# Mutating a minibinder against BolA

The target is the transcriptional regulator BolA, from an unclassified gammaproteobacterium; the sequence may represent one domain.

Target: MNLETEIRNKVIEKFPNAILNLQNESHMHSVPENSETHFKLIIADDSFIDTPRVLRHKMIFSQLGDLMQKFHALALHCYTHEELSKLESEPESPECVKK

Starting minibinder, 83 residues: GESEEEARIDIQRFWDLAVRFDEAPAGELSPEMFQQLRRVFDRLQARAASAGENDAQRFVYNELRPLFRYLERRYRRLRREAQ

A model of the two together, with the target as the first chain:
């Protein structure tokens, strides 16, 4: 099973009704072809209602656990369903190509 | 190893401080709270600088850095509003 699938499955365990958009962005960096090193995750779930940004991120990182050791970067965007519906465009990943 | 245990402790401390800082009402945020958070983040940064490219410590630092910068910007804004 590849890392993308493992990440998706772990997130779904905790957030079974979430809207998930998980993308492998490794090709945008100086890495070998077919690498799984850089991901973007957009998640919308109403468990985030009244939840501060840091805690939303902690919930995801805690759920991923040891998987966090298997890749280099996760551009994480956590919304409620209402917050997601108000976006005009997909959030961009931060740059992480250079040291 | 001893170095790995220390890193785990600092990561947990960063989360504890960061969550408390983000949850605190504006009037309860102090320079000491921010300084405690900054000191832990600086240790994480130092460990990442000495780690190998694919080392877990470097990955964790890269994921915690955007959160620290978010809290830093929020703290600086709140200090300006309190003046």
């Amino acid at each position: 099973m590849n890392l993308e699938t493992e990440i998706r499955n772990k997130v779904i365990e905790k957030f079974p009704n979430a809207i998930l958009n998980l993308q492998n962005e490794s090709h945008m960096h100086s890495v070998p072809e077919n690498s799984e090193t850089h991901f973007k995750l957009i998640i919308a779930d109403d468990s985030f209602i009244d939840t501060p940004r840091v805690l939303r991120h902690k919930m995801i990182f805690s759920q991923l656990g040891d998987l966090m050791q298997k890749f280099h970067a996760l551009a994480l965007h956590c919304y409620t369903h209402e917050e997601l519906s108000k976006l005009e465009s997909e959030p961009e990943s931060p740059e992480c190509v250079k040291k | 190893g001893e170095s790995e245990e220390e890193a785990r402790i600092d990561i947990q401390r960063f989360w504890d401080l960061a969550v408390r800082f983000d949850e605190a009402p504006a009037g309860e945020l102090s320079p000491e709270m921010f300084q405690q958070l900054r000191r832990v983040f600086d240790r994480l940064q130092a460990r990442a600088a000495s780690a190998g490219e694919n080392d877990a410590q470097r990955f964790v630092y890269n994921e915690l850095r955007p959160l620290f910068r978010y809290l830093e910007r929020r703290y600086r804004r709140l200090r300006r509003e309190a003046q």

The site combines a helical stretch of the target, bearing Arg53, Val54, His57, Lys58 and Phe61, with the region from Met68 to Leu74, where a helix gives way to a loop. The binder meets it mainly through helices 1 and 3. All structures here are models, and each mutation's effect on binding is computed rather than measured. Every mutant is made from, and compared with, the baseline, the best design so far.

## Glu63Ala

Glu63Ala improves predicted binding and becomes the baseline. In binder helix 3, Glu63 packs against target Phe61, Ala73 and Leu74 and hydrogen bonds to the Leu74 backbone. Alanine keeps only Phe61, and binder Asn54 and Phe59 lose packing against target His72 and Ala73, respectively. Lost contacts cannot explain a gain, but removing a charge from nonpolar surroundings may outweigh them.

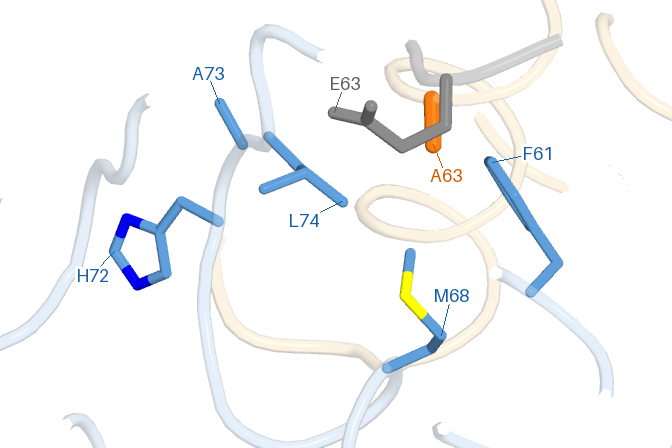
Glu63Ala near target Phe61, Ala73 and Leu74, with the old side chain gray, the new one orange and target residues blue. The close-ups each come from a single predicted structure, whose polar contacts are dashed; only those that persist from model to model count as bonds in the text.

## Pro66Gln

Predicted binding is reduced by Pro66Gln. The proline, in binder helix 3, has no persistent target contact, whereas glutamine rests against target Pro94. The added contact does not account for the decline; proline may instead give the helix a useful shape.

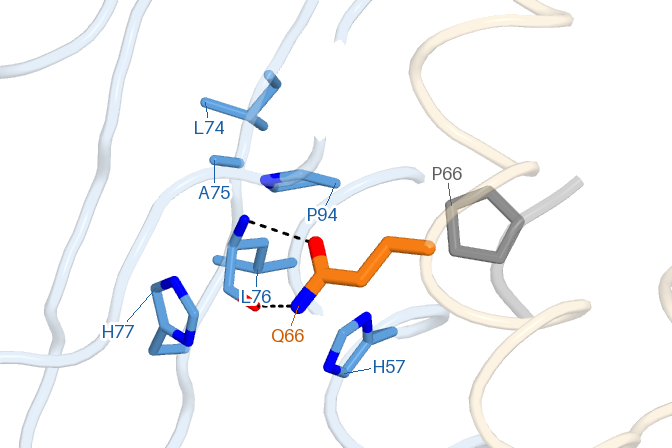
Pro66Gln near target Leu74, Ala75 and Pro94.

## Tyr70Leu

Tyr70Leu sharply reduces predicted binding. Tyr70, in binder helix 3, lies against target Arg53 and Val54, and the mutant cannot be placed reliably on the target. Leucine is hydrophobic too, but probably lacks the reach and flat face to cover both residues.

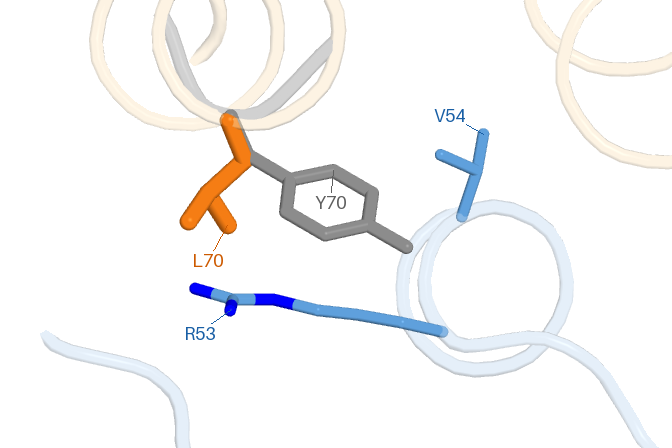
Tyr70Leu, overlaid on the baseline pose, beside target Arg53 and Val54.

## Asp22Phe

With Asp22Phe, predicted binding is greatly reduced. From binder helix 1, Asp22 hydrogen bonds to the backbone of target Arg53 and Val54 and packs against Val54. A carboxylate suits the free backbone NH groups at the start of a helix. Phenylalanine cannot make these bonds, which may be why no convincing complex emerges.

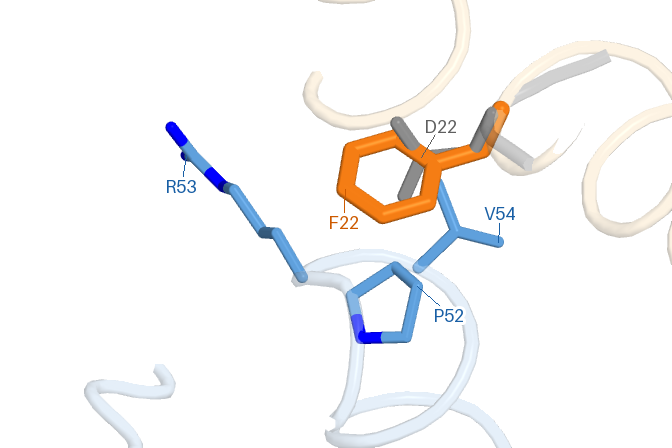
Asp22Phe, overlaid on the baseline pose, beside target Pro52, Arg53 and Val54.

## Trp15Arg

Trp15Arg greatly reduces predicted binding and leaves the binder's position uncertain. The tryptophan in binder helix 1 spans target Val54, Lys58 and Phe61. Arginine likely fails to replace that broad nonpolar surface, and it would bring a positive charge near target Lys58.

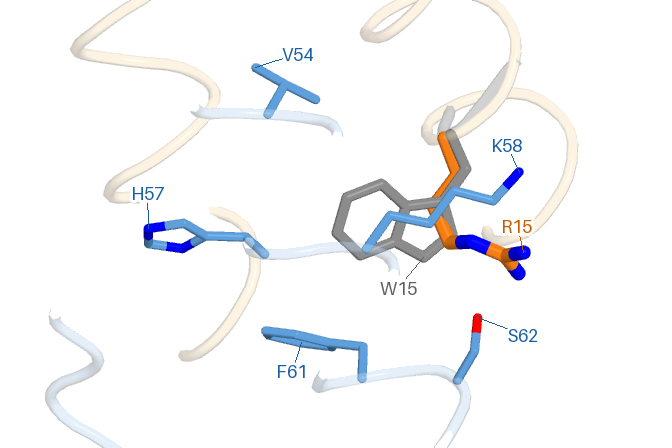
Trp15Arg, overlaid on the baseline pose, beside target Val54, His57, Lys58 and Phe61.

## Leu67Glu

Predicted binding is greatly improved by Leu67Glu, which joins Glu63Ala in the baseline. Leucine in binder helix 3 only packs against target His57. Glutamate preserves that packing, hydrogen bonds to the histidine and forms a salt bridge with target Arg53, so this polar, basic patch appears to prefer an acidic partner. Binder Ile11, Val19 and Phe59 also gain packing against target Phe61, Leu55 and Lys70, respectively.

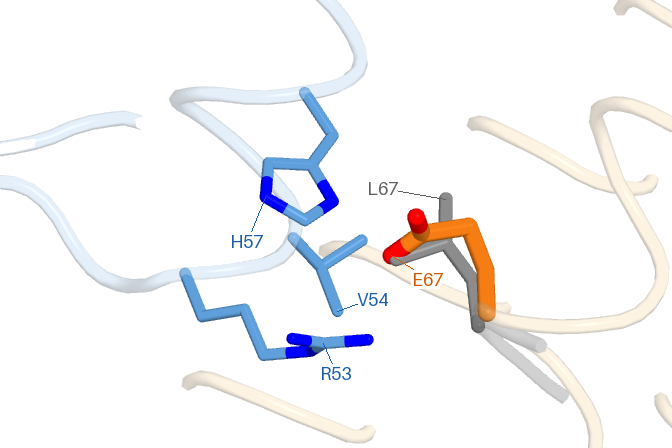
Leu67Glu beside target Arg53, Val54 and His57.

## Pro66Gln with Glu67 present

On the new baseline, Pro66Gln again reduces predicted binding. Proline grazes target Arg53 and Glu95, while glutamine grazes Arg53 and Leu74. The clearer losses lie elsewhere: binder Ile11 leaves target Phe61, binder Phe59 leaves target Lys70, and binder Asn54 loses its hydrogen bond to target His72. This suggests that proline helps position other residues.

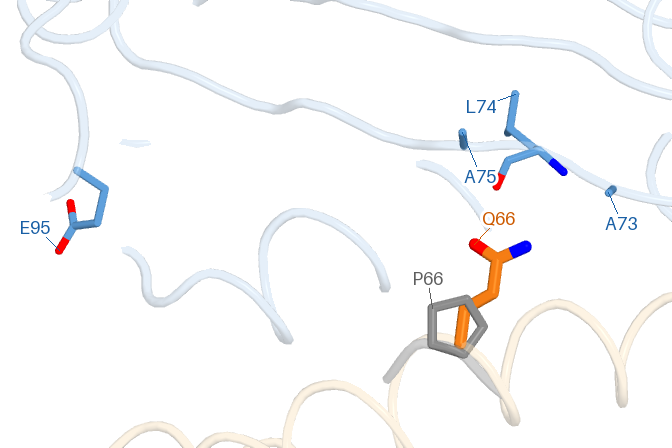
Pro66Gln near target Ala73, Leu74, Ala75 and Glu95.

## Phe59Ala

Phe59Ala reduces predicted binding. The ring projects from binder helix 3 across target Gln69, Lys70, Phe71 and His72, where the helix runs into the loop. Alanine reaches only Gln69 and is probably too small to cover this surface.

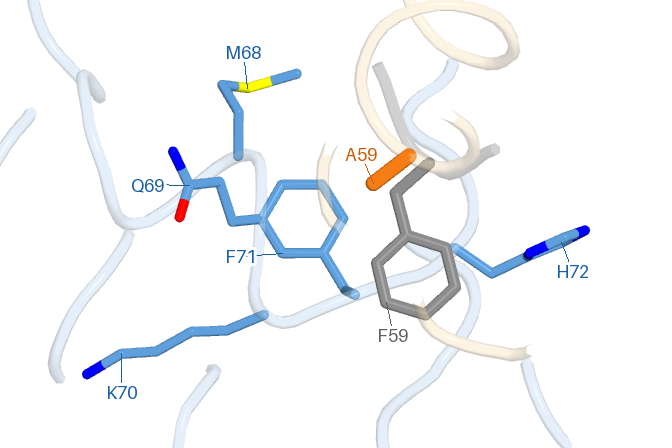
Phe59Ala beside target Met68 through His72.

## Asn62Ala

Predicted binding is reduced with Asn62Ala. Asn62, in binder helix 3, hydrogen bonds to the backbone of target His72, which alanine merely brushes. Binder Asn54 also loses its bond to that histidine, and binder Val60 its packing on target Phe61. The amide seems to help secure the binder against the loop.

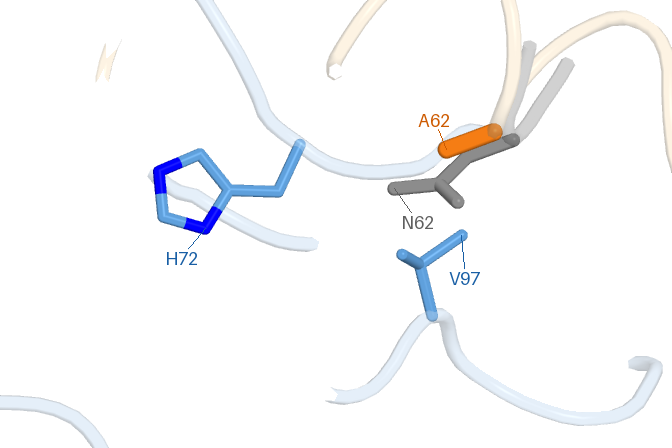
Asn62Ala near target His72 and Val97.

## Phe59Val

Phe59Val brings a large reduction in predicted binding. Of the target stretch covered by phenylalanine, valine packs only against His72. Binder Ile11 and Val60 also leave target Phe61, and binder Asn62 loses its bond to the target backbone. A short, branched hydrophobic side chain appears to be a poor substitute for the ring.

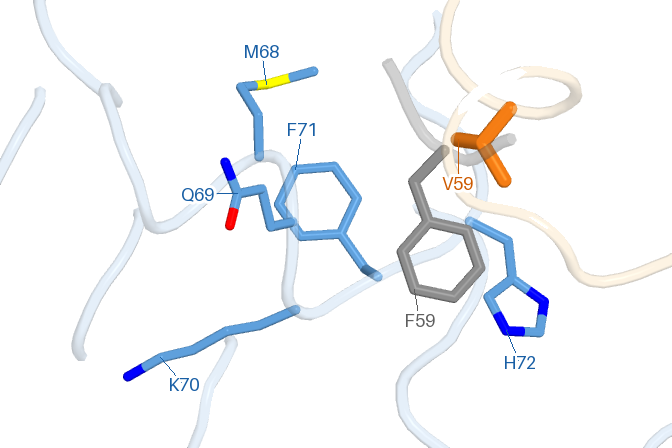
Phe59Val beside target Met68 through His72.

## Arg58His

Arg58His improves predicted binding and is carried forward with Glu63Ala and Leu67Glu. Neither side chain at this position in binder helix 3 contacts the target consistently, and binder Asn54 loses its hydrogen bond to target His72. The contacts leave the improvement unexplained.

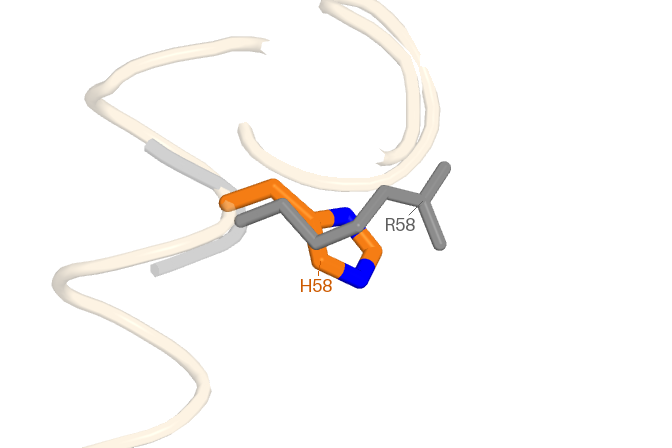
Arg58His, with no target residue close enough to be drawn.

## Tyr70Glu

Predicted binding is sharply reduced by Tyr70Glu. Glutamate might seem a good partner for target Arg53, yet it only skims that residue and gives up tyrosine's packing on Val54. Binder Glu23 gains contact with target Pro52, but binder Leu71 leaves target Val54 and binder Asn62 loses its bond to the target backbone. Together with Tyr70Leu, this points to a need for the aromatic ring.

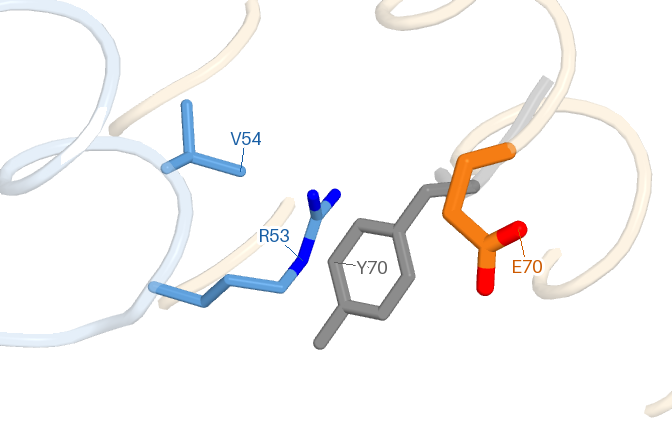
Tyr70Glu beside target Arg53 and Val54.

## Phe59Ala with His58 present

In this background, Phe59Ala greatly reduces predicted binding. The ring's packing along target Gln69 to His72 gives way to glancing contacts with Met68, Gln69, Phe71 and His72. The penalty is larger than before, and again suggests that this position needs bulk.

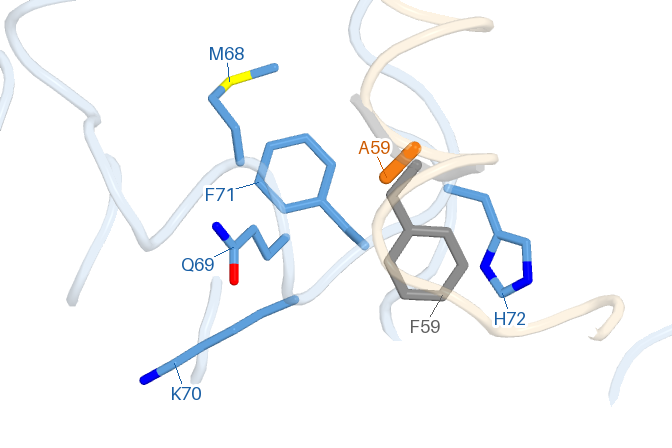
Phe59Ala in the His58 background, beside target Met68 through His72.

## Asn62Ala with His58 present

Asn62Ala once more reduces predicted binding. The hydrogen bond to the backbone of target His72 is replaced by a faint contact. No other contacts are lost this time, which strengthens the inference that the bond itself matters.

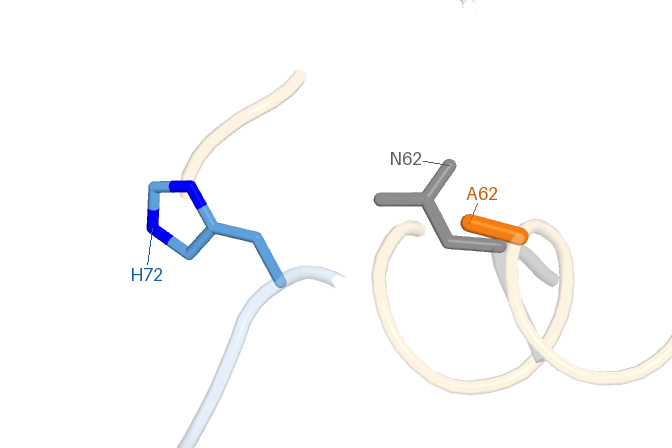
Asn62Ala beside target His72.

## Leu64Met

Leu64Met causes a large reduction in predicted binding. Leucine in binder helix 3 packs against target Phe61, whereas methionine finds no lasting target contact, and binder Phe59 slips from target Lys70. Although similar in size, the flexible, unbranched side chain apparently does not reproduce leucine's fit.

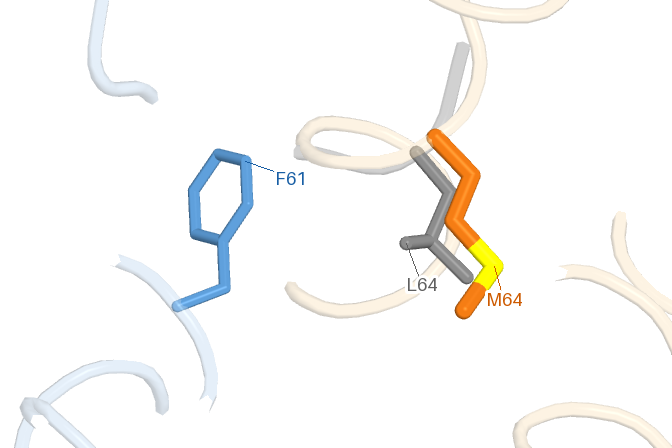
Leu64Met beside target Phe61.

## Leu64Tyr

With Leu64Tyr, predicted binding is reduced. Tyrosine keeps the packing on target Phe61, and binder Val60 gains contact with target Gln69. However, binder Asp16 loses a salt bridge to target Lys58, and binder Phe59 leaves target Gln69 and Lys70. The larger ring may shift the interface, so both substitutions suggest that shape matters here.

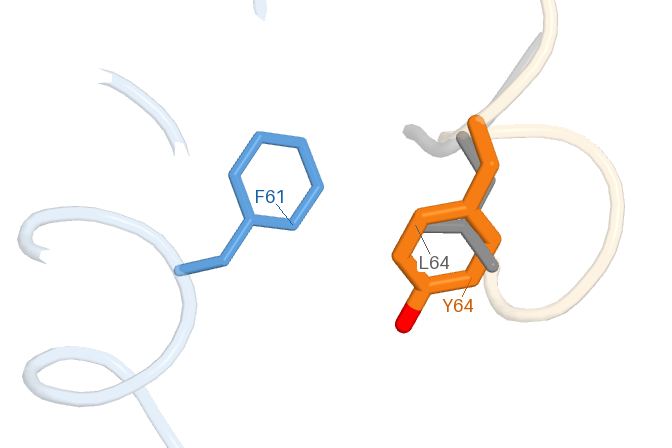
Leu64Tyr beside target Phe61.

## Glu6Ala

Predicted binding is essentially unchanged by Glu6Ala, and the baseline keeps its glutamate. Neither side chain at this position in binder helix 1 engages the target steadily, consistent with the neutral result.

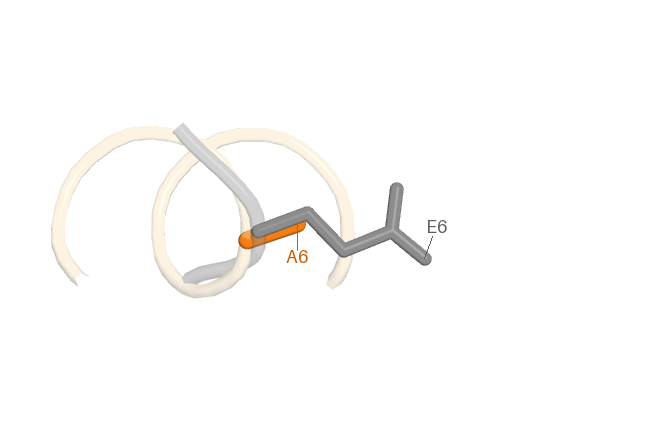
Glu6Ala, with no target residue close enough to be drawn.

## Ala18Val

Ala18Val sharply reduces predicted binding. Alanine in binder helix 1 only lightly touches target Val54, yet the valine mutant yields no trustworthy binding arrangement. Its added bulk may crowd the interface or the binder's own helices, and valine is also less suited to a helix.

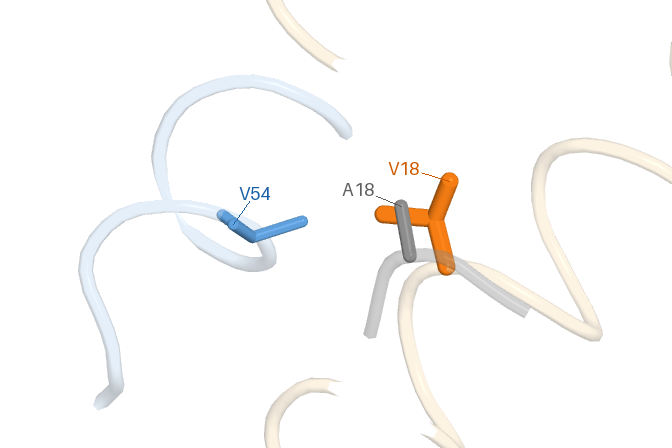
Ala18Val beside target Val54.

## Leu71Phe

Predicted binding is greatly reduced with Leu71Phe. Both side chains pack against target Val54 from binder helix 3, but in the mutant the neighboring Tyr70 loses its own contact with that valine. The larger ring probably displaces the tyrosine.

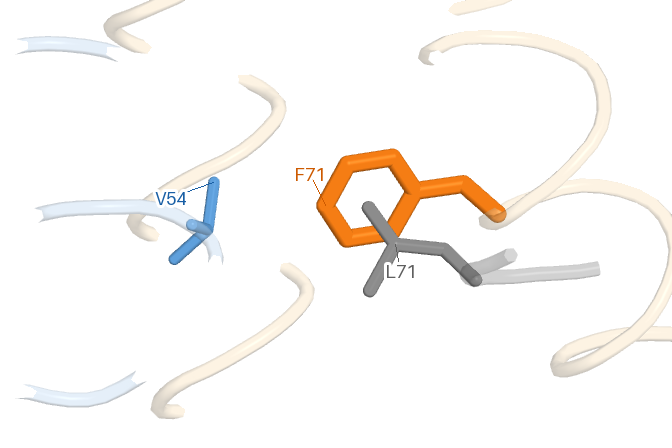
Leu71Phe beside target Val54.

## Arg58His+Glu63Ala+Leu67Glu

The best design overall is Arg58His+Glu63Ala+Leu67Glu. Its predicted binding is greatly improved over the start, and its interface is modelled with confidence.

Final sequence: GESEEEARIDIQRFWDLAVRFDEAPAGELSPEMFQQLRRVFDRLQARAASAGENDAQHFVYNALRPEFRYLERRYRRLRREAQ

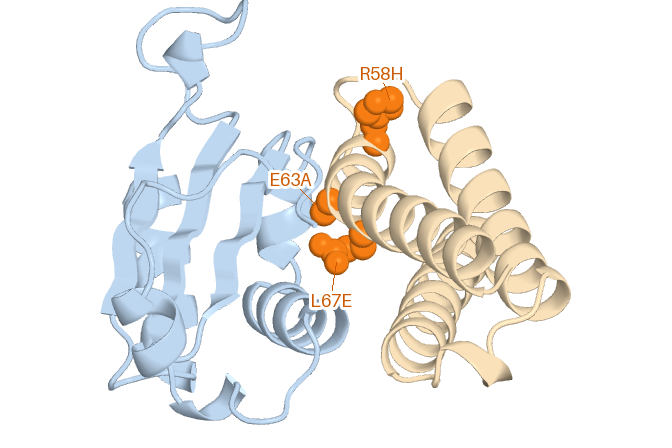
The final complex, with the target pale blue, the binder pale orange and side chains that differ from the start as orange spheres.

## What BolA wants from a binder

The predictions favor closely fitted nonpolar packing around target Val54 and Phe61. Binder Trp15 spans both. Tyr70 and Leu71 cover the valine, helped by Val19, with a small alanine nearby at 18. Ala63 and Leu64 meet the phenylalanine, alongside Ile11 and Val60. Binder Phe59 supplies a broad ring for target Gln69 through His72.

Polar side chains are favored where they have specific partners: binder Asp22 at the backbone of target Arg53 and Val54, binder Asn62 at the backbone of target His72, and binder Glu67 at target His57. Glu67 keeps that hydrogen bond in the final model, though its salt bridge to target Arg53 does not persist. Binder Asp16 pairs with target Lys58 but is not tested by mutation. Pro66 and His58 are also preferred in the binder, for less certain reasons.

The predictions disfavor replacing the binder's aromatic residues at 15, 59 and 70 with aliphatic or charged ones, removing the hydrogen bonding groups at 22 and 62, keeping glutamate at 63, and adding bulk at 18, 64 or 71. At 64, even the similarly sized methionine is best avoided.